Side chain changes in a minibinder for a PemK-like protein

The target was a PemK-like protein from Cyanobacteriota.

Target sequence: MNIRRGEVIRINLNPTSGREQSGDARPCLVLSHGKFNADRKGIVVVSPITSTIKPGIKTMIPIPDGFAVRGSVIAEQVRTVDLNTRWWKTTGEVLPFEFVNRVVATLSVIIG

Starting binder sequence: SLEEELRALEKELSASEAALLVAFDRWLRMKRENGGLTPEQERKIKAEFNYYKRRWEKALRKMFELEARMAQ

Here is the predicted structure of the unmutated complex.
């Protein structure tokens, strides 16, 4: 499983879907490093992406222009996900190093 | 050399980020467990997170400065 830091993957986060399809799947930004992901056997740290952009919310970080994925990363909803127990699919898109750094830095606001 | 220094900073970035994410993951799991964290448990995990976060930020700053110098 070769999931990269900054990769946008779609994950079904709905526990009632029973691995049913993409209607419930959400784009998520992978924060964890590729070696971490591989060593944890499909467990990754992600933050979901919403199509909504709310500039006044410090933990919602707008995705820069130039990518197919649109909206904001919801750093506040960061979570560990076991990809072995859920439907998921990569979009193949990898967001910029500096953008992912900004999202990771926002975790300090969350943990307090 | 400057390239050796850059490679060392990249290694430090990767290690410190992995450690801060591990600390954050432990904080999340313990916070969601029945009963949550004691104040002492939370203080220790937050201290660990912040230690690796500071190391991560320092490495980022140094790497940016070094890359800018290498571009001259």
């Amino acid at each position: 499983m070769n999931i990269r830091r900054g990769e946008v993957i779609r994950i079904n986060l709905n526990p009632t879907s029973g691995r049913e399809q993409s209607g419930d799947a959400r784009p998520c930004l992978v924060l964890s490093h590729g070696k971490f992901n591989a060593d944890r056997k499909g467990i990754v740290v992600v933050s979901p992406i919403t199509s909504t952009i709310k500039p006044g919310i410090k933990t919602m970080i707008p995705i820069p222009d130039g990518f197919a994925v649109r909206g904001s990363v919801i750093a506040e909803q960061v979570r560990t996900v076991d990809l072995n127990t859920r439907w998921w699919k990569t979009t193949g898109e990898v967001l910029p190093f500096e953008f992912v750094n900004r999202v990771v830095a926002t975790l300090s606001v969350i943990i307090g | 050399s400057l390239e050796e220094e850059l490679r060392a900073l990249e290694k430090e970035l990767s290690a410190s980020e992995a450690a801060l994410l591990v600390a954050f993951d432990r904080w999340l799991r313990m916070k969601r467990e029945n009963g949550g964290l004691t104040p002492e448990q939370e203080r220790k995990i937050k201290a660990e997170f912040n230690y690796y976060k500071r190391r991560w930020e320092k490495a980022l700053r140094k790497m940016f400065e070094l890359e800018a110098r290498m571009a001259q």

However plausible they look, the structures and binding effects described here were computed, not measured.

The first mutant, V22F/W27R, changed two residues on the binder's first helix: V22, which lay against target F36, and W27, which covered target I111. Predicted binding was far weaker than for the starting design, which remained the baseline. No reliable pose emerged. Arginine may have been a poor partner for a nonpolar surface, or phenylalanine too bulky.

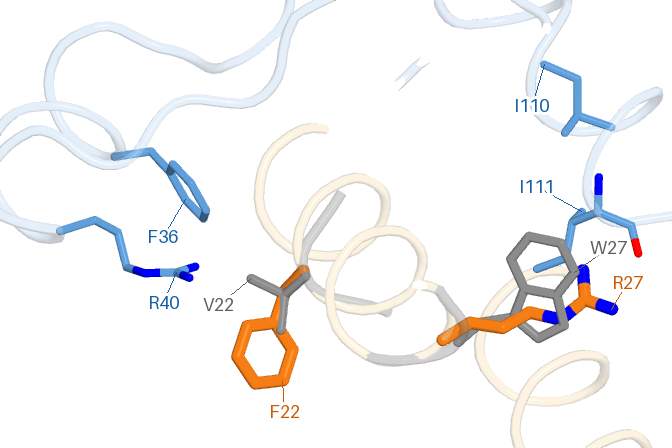
V22F/W27R overlaid on the baseline pose, with old side chains gray, new ones orange, and target F36, R40, I110 and I111 blue. Only one of the repeated predictions is pictured each time, with dashes for its possible hydrogen bonds; the text counts only contacts that most of the models share.

S14A/W27Y/K53F replaced residues that touched target H33, I111 and S108, respectively. Predicted affinity decreased sharply, and the binder could not be placed with confidence. Two polar groups were removed and a ring shrank, so the cause was unclear.

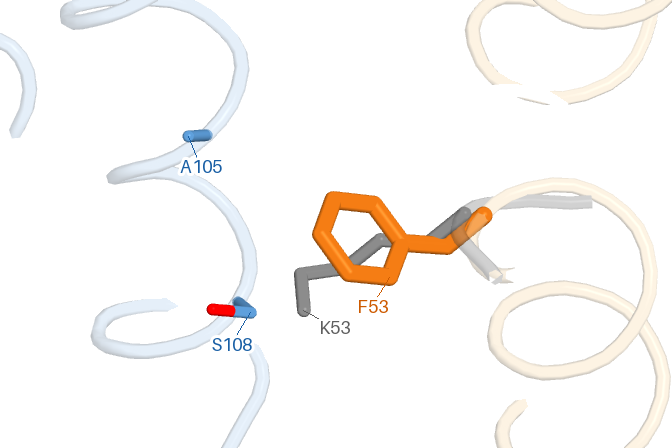
K53F overlaid on the baseline pose, beside target A105 and S108.

In E17P/M63F, the original glutamate formed a salt bridge with target R5, and the methionine rested on target F97. The mutant was far inferior by the score, with an uncertain pose. Proline removes the charge and tends to disrupt helices, making it a plausible but unproven culprit.

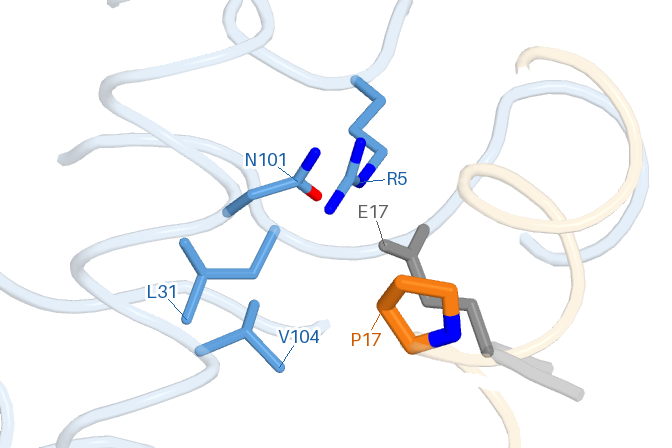
E17P near target R5, L31, N101 and V104.

E17D/M63Y altered the same partners of target R5 and F97. Predicted binding was much weaker, and no dependable complex was obtained. Aspartate keeps the charge but may have been too short for the salt bridge, or an aromatic ring may have fitted badly at binder position 63.

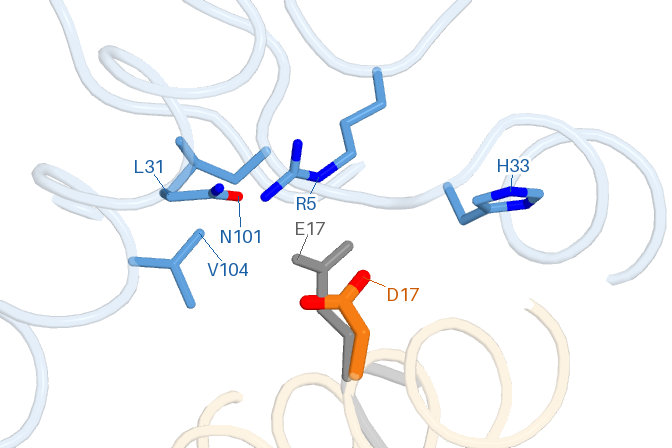
E17D overlaid on the baseline pose, near target R5, H33 and V104.

K53F alone replaced the lysine on the binder's second helix that leaned on target S108. Predicted affinity decreased greatly. With no trustworthy pose, contacts could not explain why, but this change was enough by itself to undermine the modelled complex.

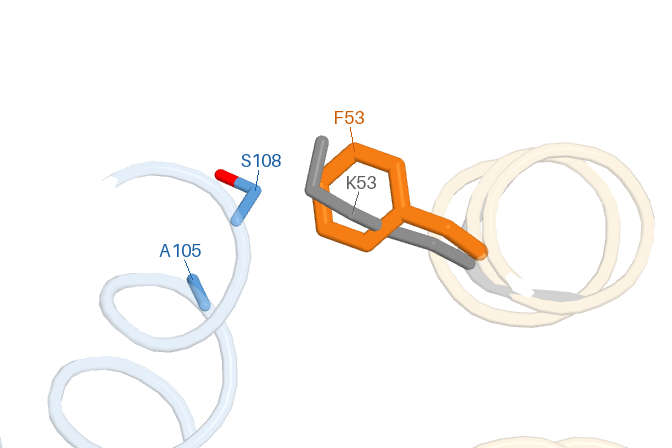
K53F on the baseline pose, with target A105 and S108.

F24M/L28E/M63W changed a ring nestled among target V78, L107, I110 and I111, a leucine that grazed target V78, and the methionine on target F97. By the score it was far inferior, and its placement was unresolved. Losing a ring and adding a charge beside a hydrophobic patch could both have contributed.

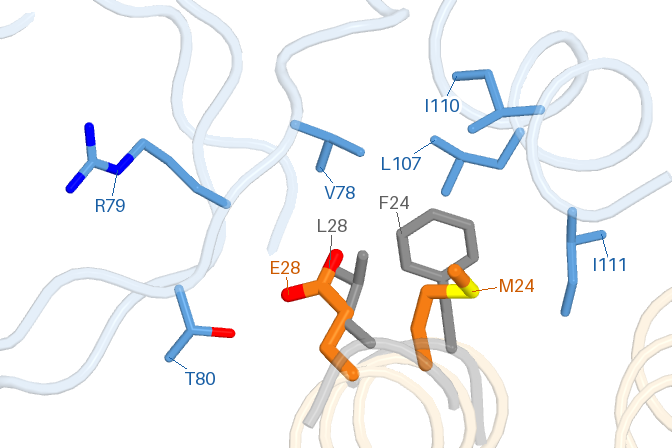
F24M/L28E overlaid on the baseline pose, near target V78, L107, I110 and I111.

W27M/F49V/W56K exchanged three aromatic residues. W27 had touched target I111, F49 target L107, S108 and I111, and W56 target N101, V104 and A105. Predicted binding became far weaker, leaving no convincing pose. The smaller replacements probably covered this target helix less well.

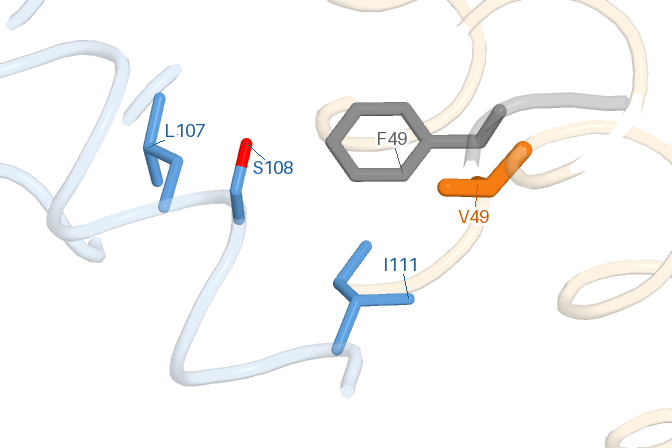
F49V beside target L107, S108 and I111.

F24T/K46Q/K53I replaced the ring in the target's hydrophobic patch, a lysine hydrogen bonded to the backbone of target I111, and the lysine on target S108. Predicted affinity decreased steeply. The binder adopted a different pose, with Q46 on target F97 and only glancing contacts from T24 and I53. This suggested that some of the replaced residues had set its orientation.

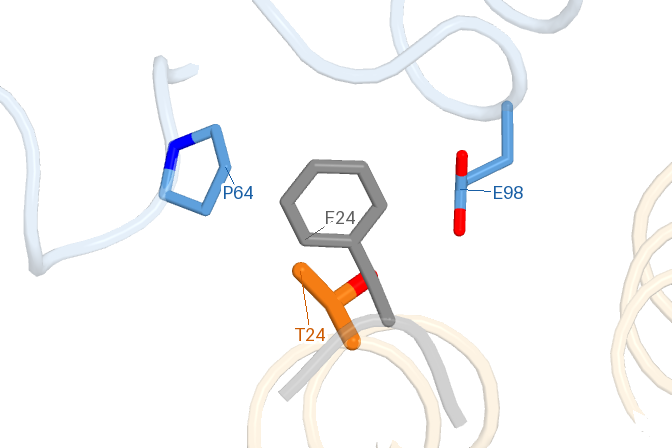
F24T with the old binder overlaid on the new pose, near target P64 and E98.

R32F changed a first-helix arginine that had no consistent contact with the target. The mutant proved far inferior by the score and lacked a reliable pose. The baseline's contacts did not account for this.

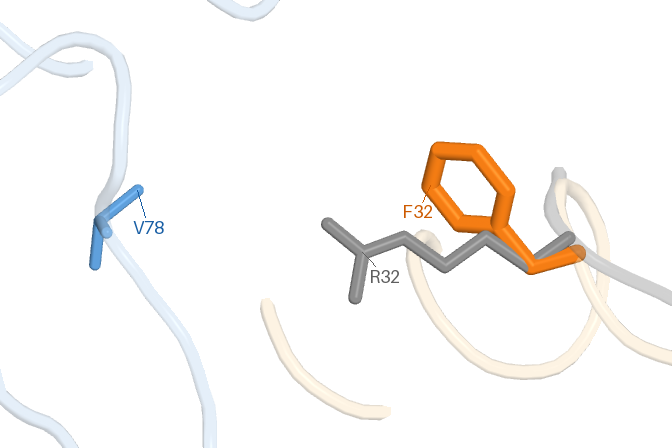
R32F overlaid on the baseline pose, near target V78.

V22N/K53T put small polar side chains where the binder had touched target F36 and S108. Predicted binding was much weaker, with no clear docking position. Asparagine may have suited the aromatic neighbor poorly, and threonine is both shorter than lysine and less favorable in a helix.

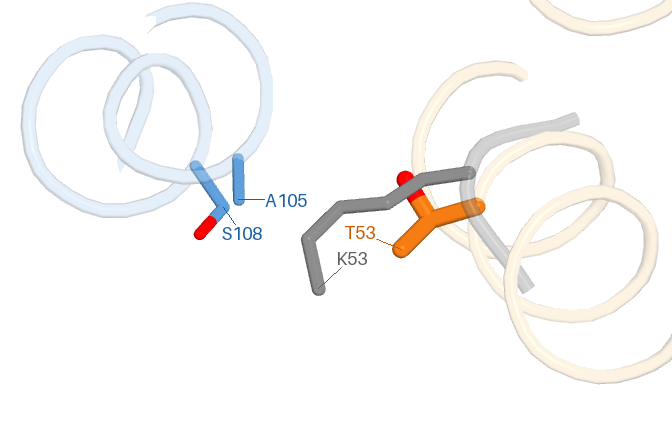
K53T overlaid on the baseline pose, beside target A105 and S108.

L13F enlarged a first-helix residue that only brushed target F97. Predicted affinity increased greatly, and this mutant became the baseline. F13 lay against target R5 and F97, probably because its broad ring spanned a gap that leucine could not. Elsewhere, binder L28 settled onto target V78, while binder K53 reached target A105 and hydrogen bonded to target S108.

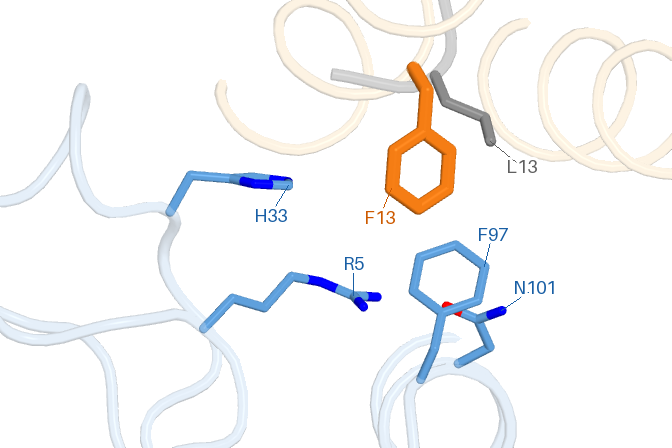
L13F among target R5, H33, F97 and N101.

A18D added a charge where the binder's alanine had lightly touched target F36. Against the new baseline, predicted binding was far weaker. The pose was too uncertain to show why, though partly burying a carboxylate can be costly.

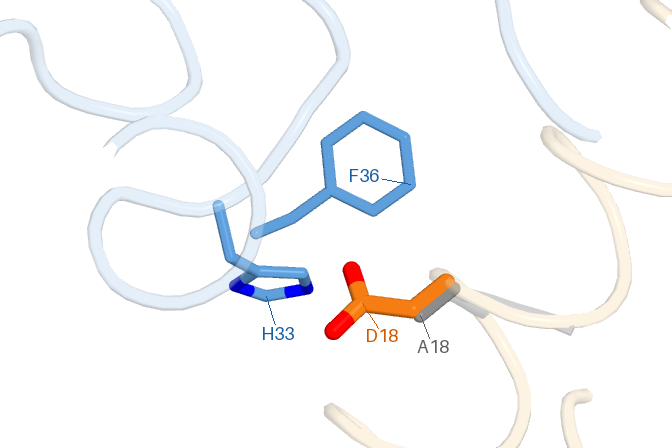
A18D overlaid on the baseline pose, beside target H33 and F36.

K11E/A18D/D25A combined that change near target F36 with changes to K11, which had no lasting target contact, and D25, which hydrogen bonded to target T80. It was superior by the score, and all three changes entered the baseline. D18 hydrogen bonded to the backbone of target H33 and pressed against H33 and F36, while A25 only skimmed target V78, R79 and T80. Binder S14 also gained a hydrogen bond to target H33, although binder L21 and K53 lost some packing. The effect of D18 evidently depended on K11E, D25A or both, perhaps because releasing target T80 let the helix settle differently.

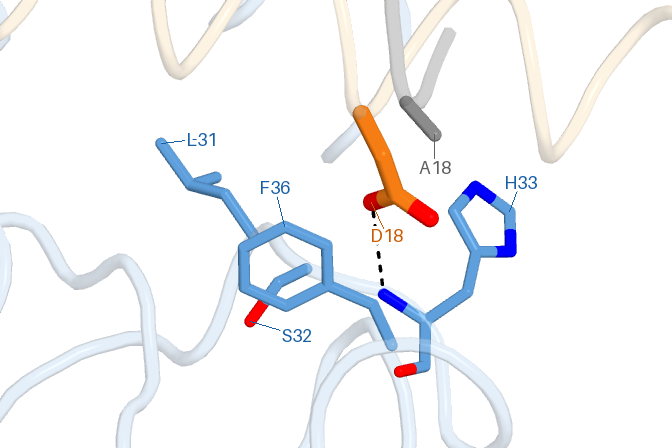
A18D near target L31, S32, H33 and F36.

K53F was then made on this baseline, where the lysine hydrogen bonded to target S108. Predicted affinity decreased sharply, and no confident placement was found. Phenylalanine cannot form that bond, and apparently nothing in this sequence compensated for losing the lysine.

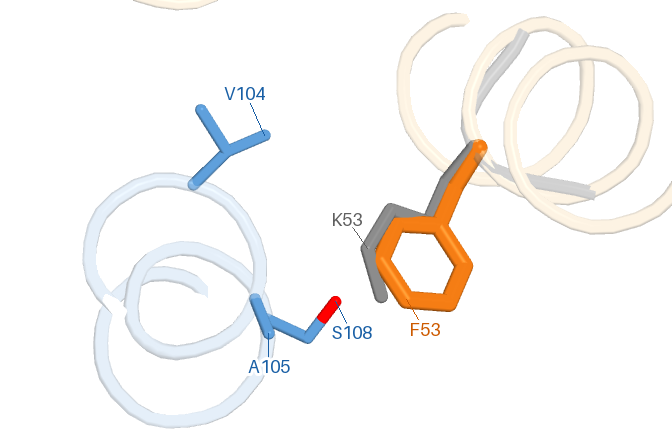
K53F overlaid on the baseline pose, near target V104, A105 and S108.

F24Y added a hydroxyl to the ring seated among target V78, L107, I110 and I111. The result was far inferior by the score, without a dependable pose. This nonpolar site likely offered the hydroxyl too little room or no suitable partner.

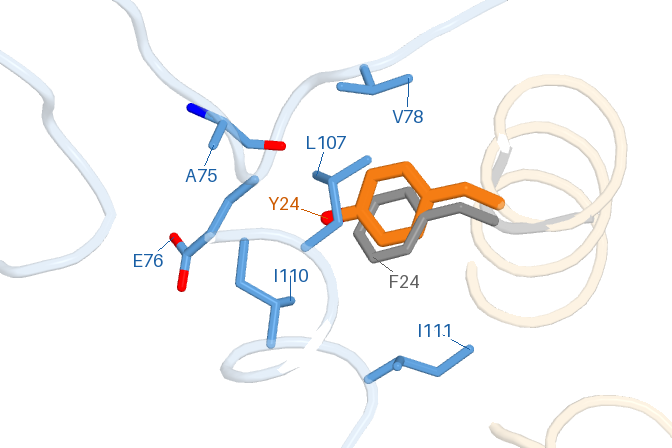
F24Y overlaid on the baseline pose, among target V78, L107, I110 and I111.

S14N/E17M/W56Y replaced two residues hydrogen bonded to target H33, of which E17 also held the salt bridge to target R5, along with the tryptophan on target N101, V104 and A105. Predicted binding was weaker. M17 touched target R5 and V104 without the polar bonds, Y56 kept only target V104, and binder F13 and L20 lost contacts. Target R5 gained a hydrogen bond from binder N14 and a salt bridge from binder D18, which may have cushioned the loss.

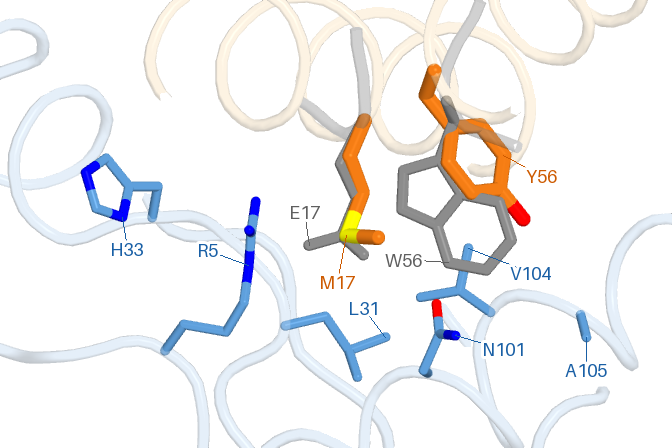
E17M/W56Y near target R5, H33, N101, V104 and A105.

E17H changed only the glutamate that bonded to target R5 and H33 and touched target V104. A large decrease in predicted affinity followed. The histidine hydrogen bonded to target R5 and the backbone of target L31, but the salt bridge was gone, as was the bond from binder K53 to target S108. Neutral hydrogen bonds seemed a poor substitute for a well-placed charge pair.

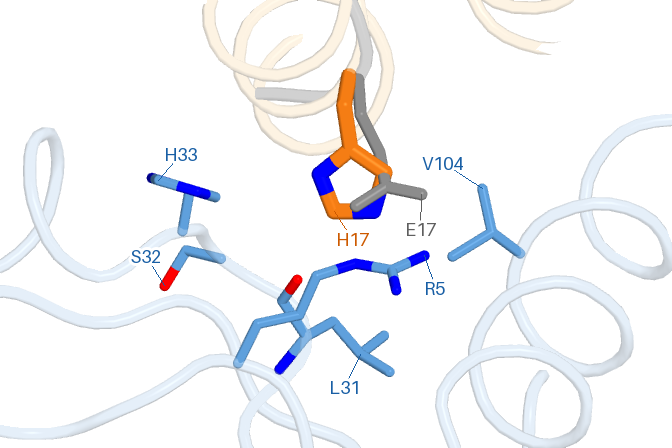
E17H among target R5, L31, S32, H33 and V104.

K53F/F64K swapped residue types along the second helix, where K53 hydrogen bonded to target S108 and F64 lay on target F97 and E98. Predicted binding was stronger, and both changes were kept. F53 rested on target A105 and S108, and K64 formed a salt bridge with target E98. Binder L21 regained target S32, while binder S14 lost its hydrogen bond to target H33. Since K53F alone had fared badly on the same baseline, F64K made the difference, plausibly by pairing a charge with that target glutamate. Whether F53 itself helped remained unknown.

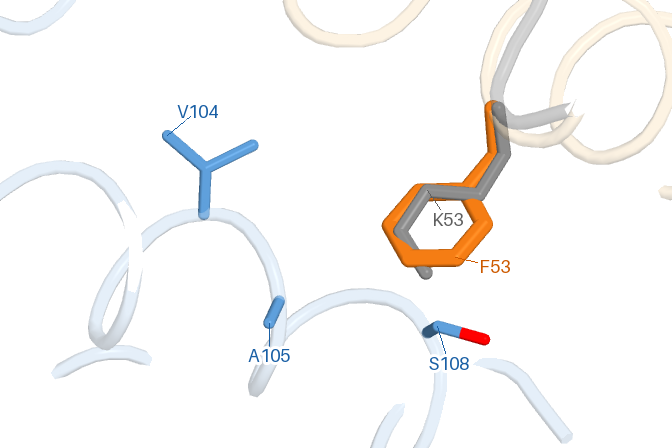
K53F beside target V104, A105 and S108.

E4A/S14A/L28Q changed a glutamate with no regular target contact, the serine against target H33, and the leucine on target Q77 and V78. Predicted affinity was essentially unchanged, so the baseline stayed. A14 still touched target H33. Q28 hydrogen bonded to the backbone of target E76 while binder R32 lost its own bond there, possibly an even trade.

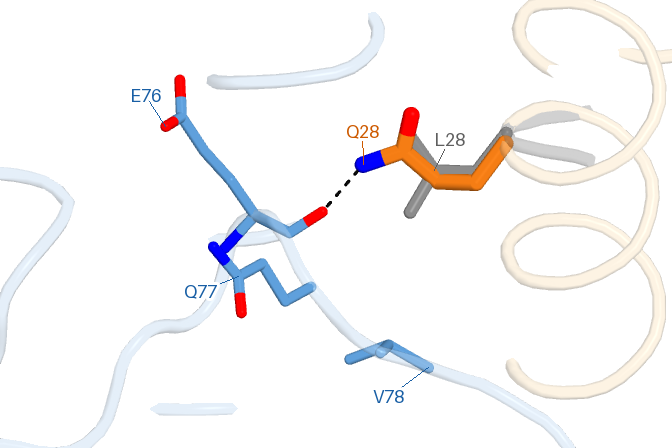
L28Q near target E76, Q77 and V78.

The best design overall was the K53F/F64K mutant, which carried K11E/L13F/A18D/D25A/K53F/F64K relative to the start. Its predicted binding was far stronger than the starting design's, and its interface was modelled with confidence.

Final binder sequence: SLEEELRALEEEFSASEDALLVAFARWLRMKRENGGLTPEQERKIKAEFNYYFRRWEKALRKMKELEARMAQ

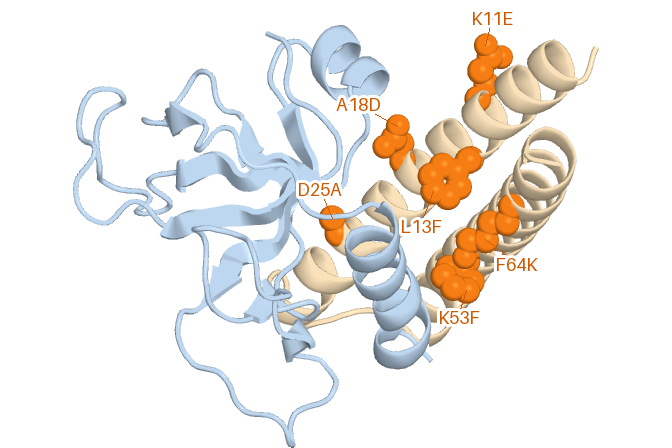
The final complex, with the target pale blue, the binder pale orange, and side chains that differ from the start as orange spheres.

Taken together, the predictions favored a binder that covered the target's last helix and neighboring nonpolar surface with large hydrophobic side chains. Binder F24 sat among target V78, L107, I110 and I111, flanked by binder W27 and F49, while binder W56 and L60 continued the cover toward target F97. Binder L20, L21 and V22 added smaller nonpolar contacts. The clearest single gain came from phenylalanine at binder position 13, against target R5 and F97.

Around that core, the predictions favored matched polar groups: binder E17 for target R5 and H33, binder K46 for the backbone of target I111, and binder K64 for target E98. Binder positions 4, 14 and 28 tolerated some variation. Binder D18 was favored only alongside K11E/D25A, and F53 only alongside F64K. The changes to avoid, by these predictions, were making either of those two alone, adding a hydroxyl to F24, replacing E17, putting phenylalanine at binder position 32, and stripping several of the binder's aromatic residues at once.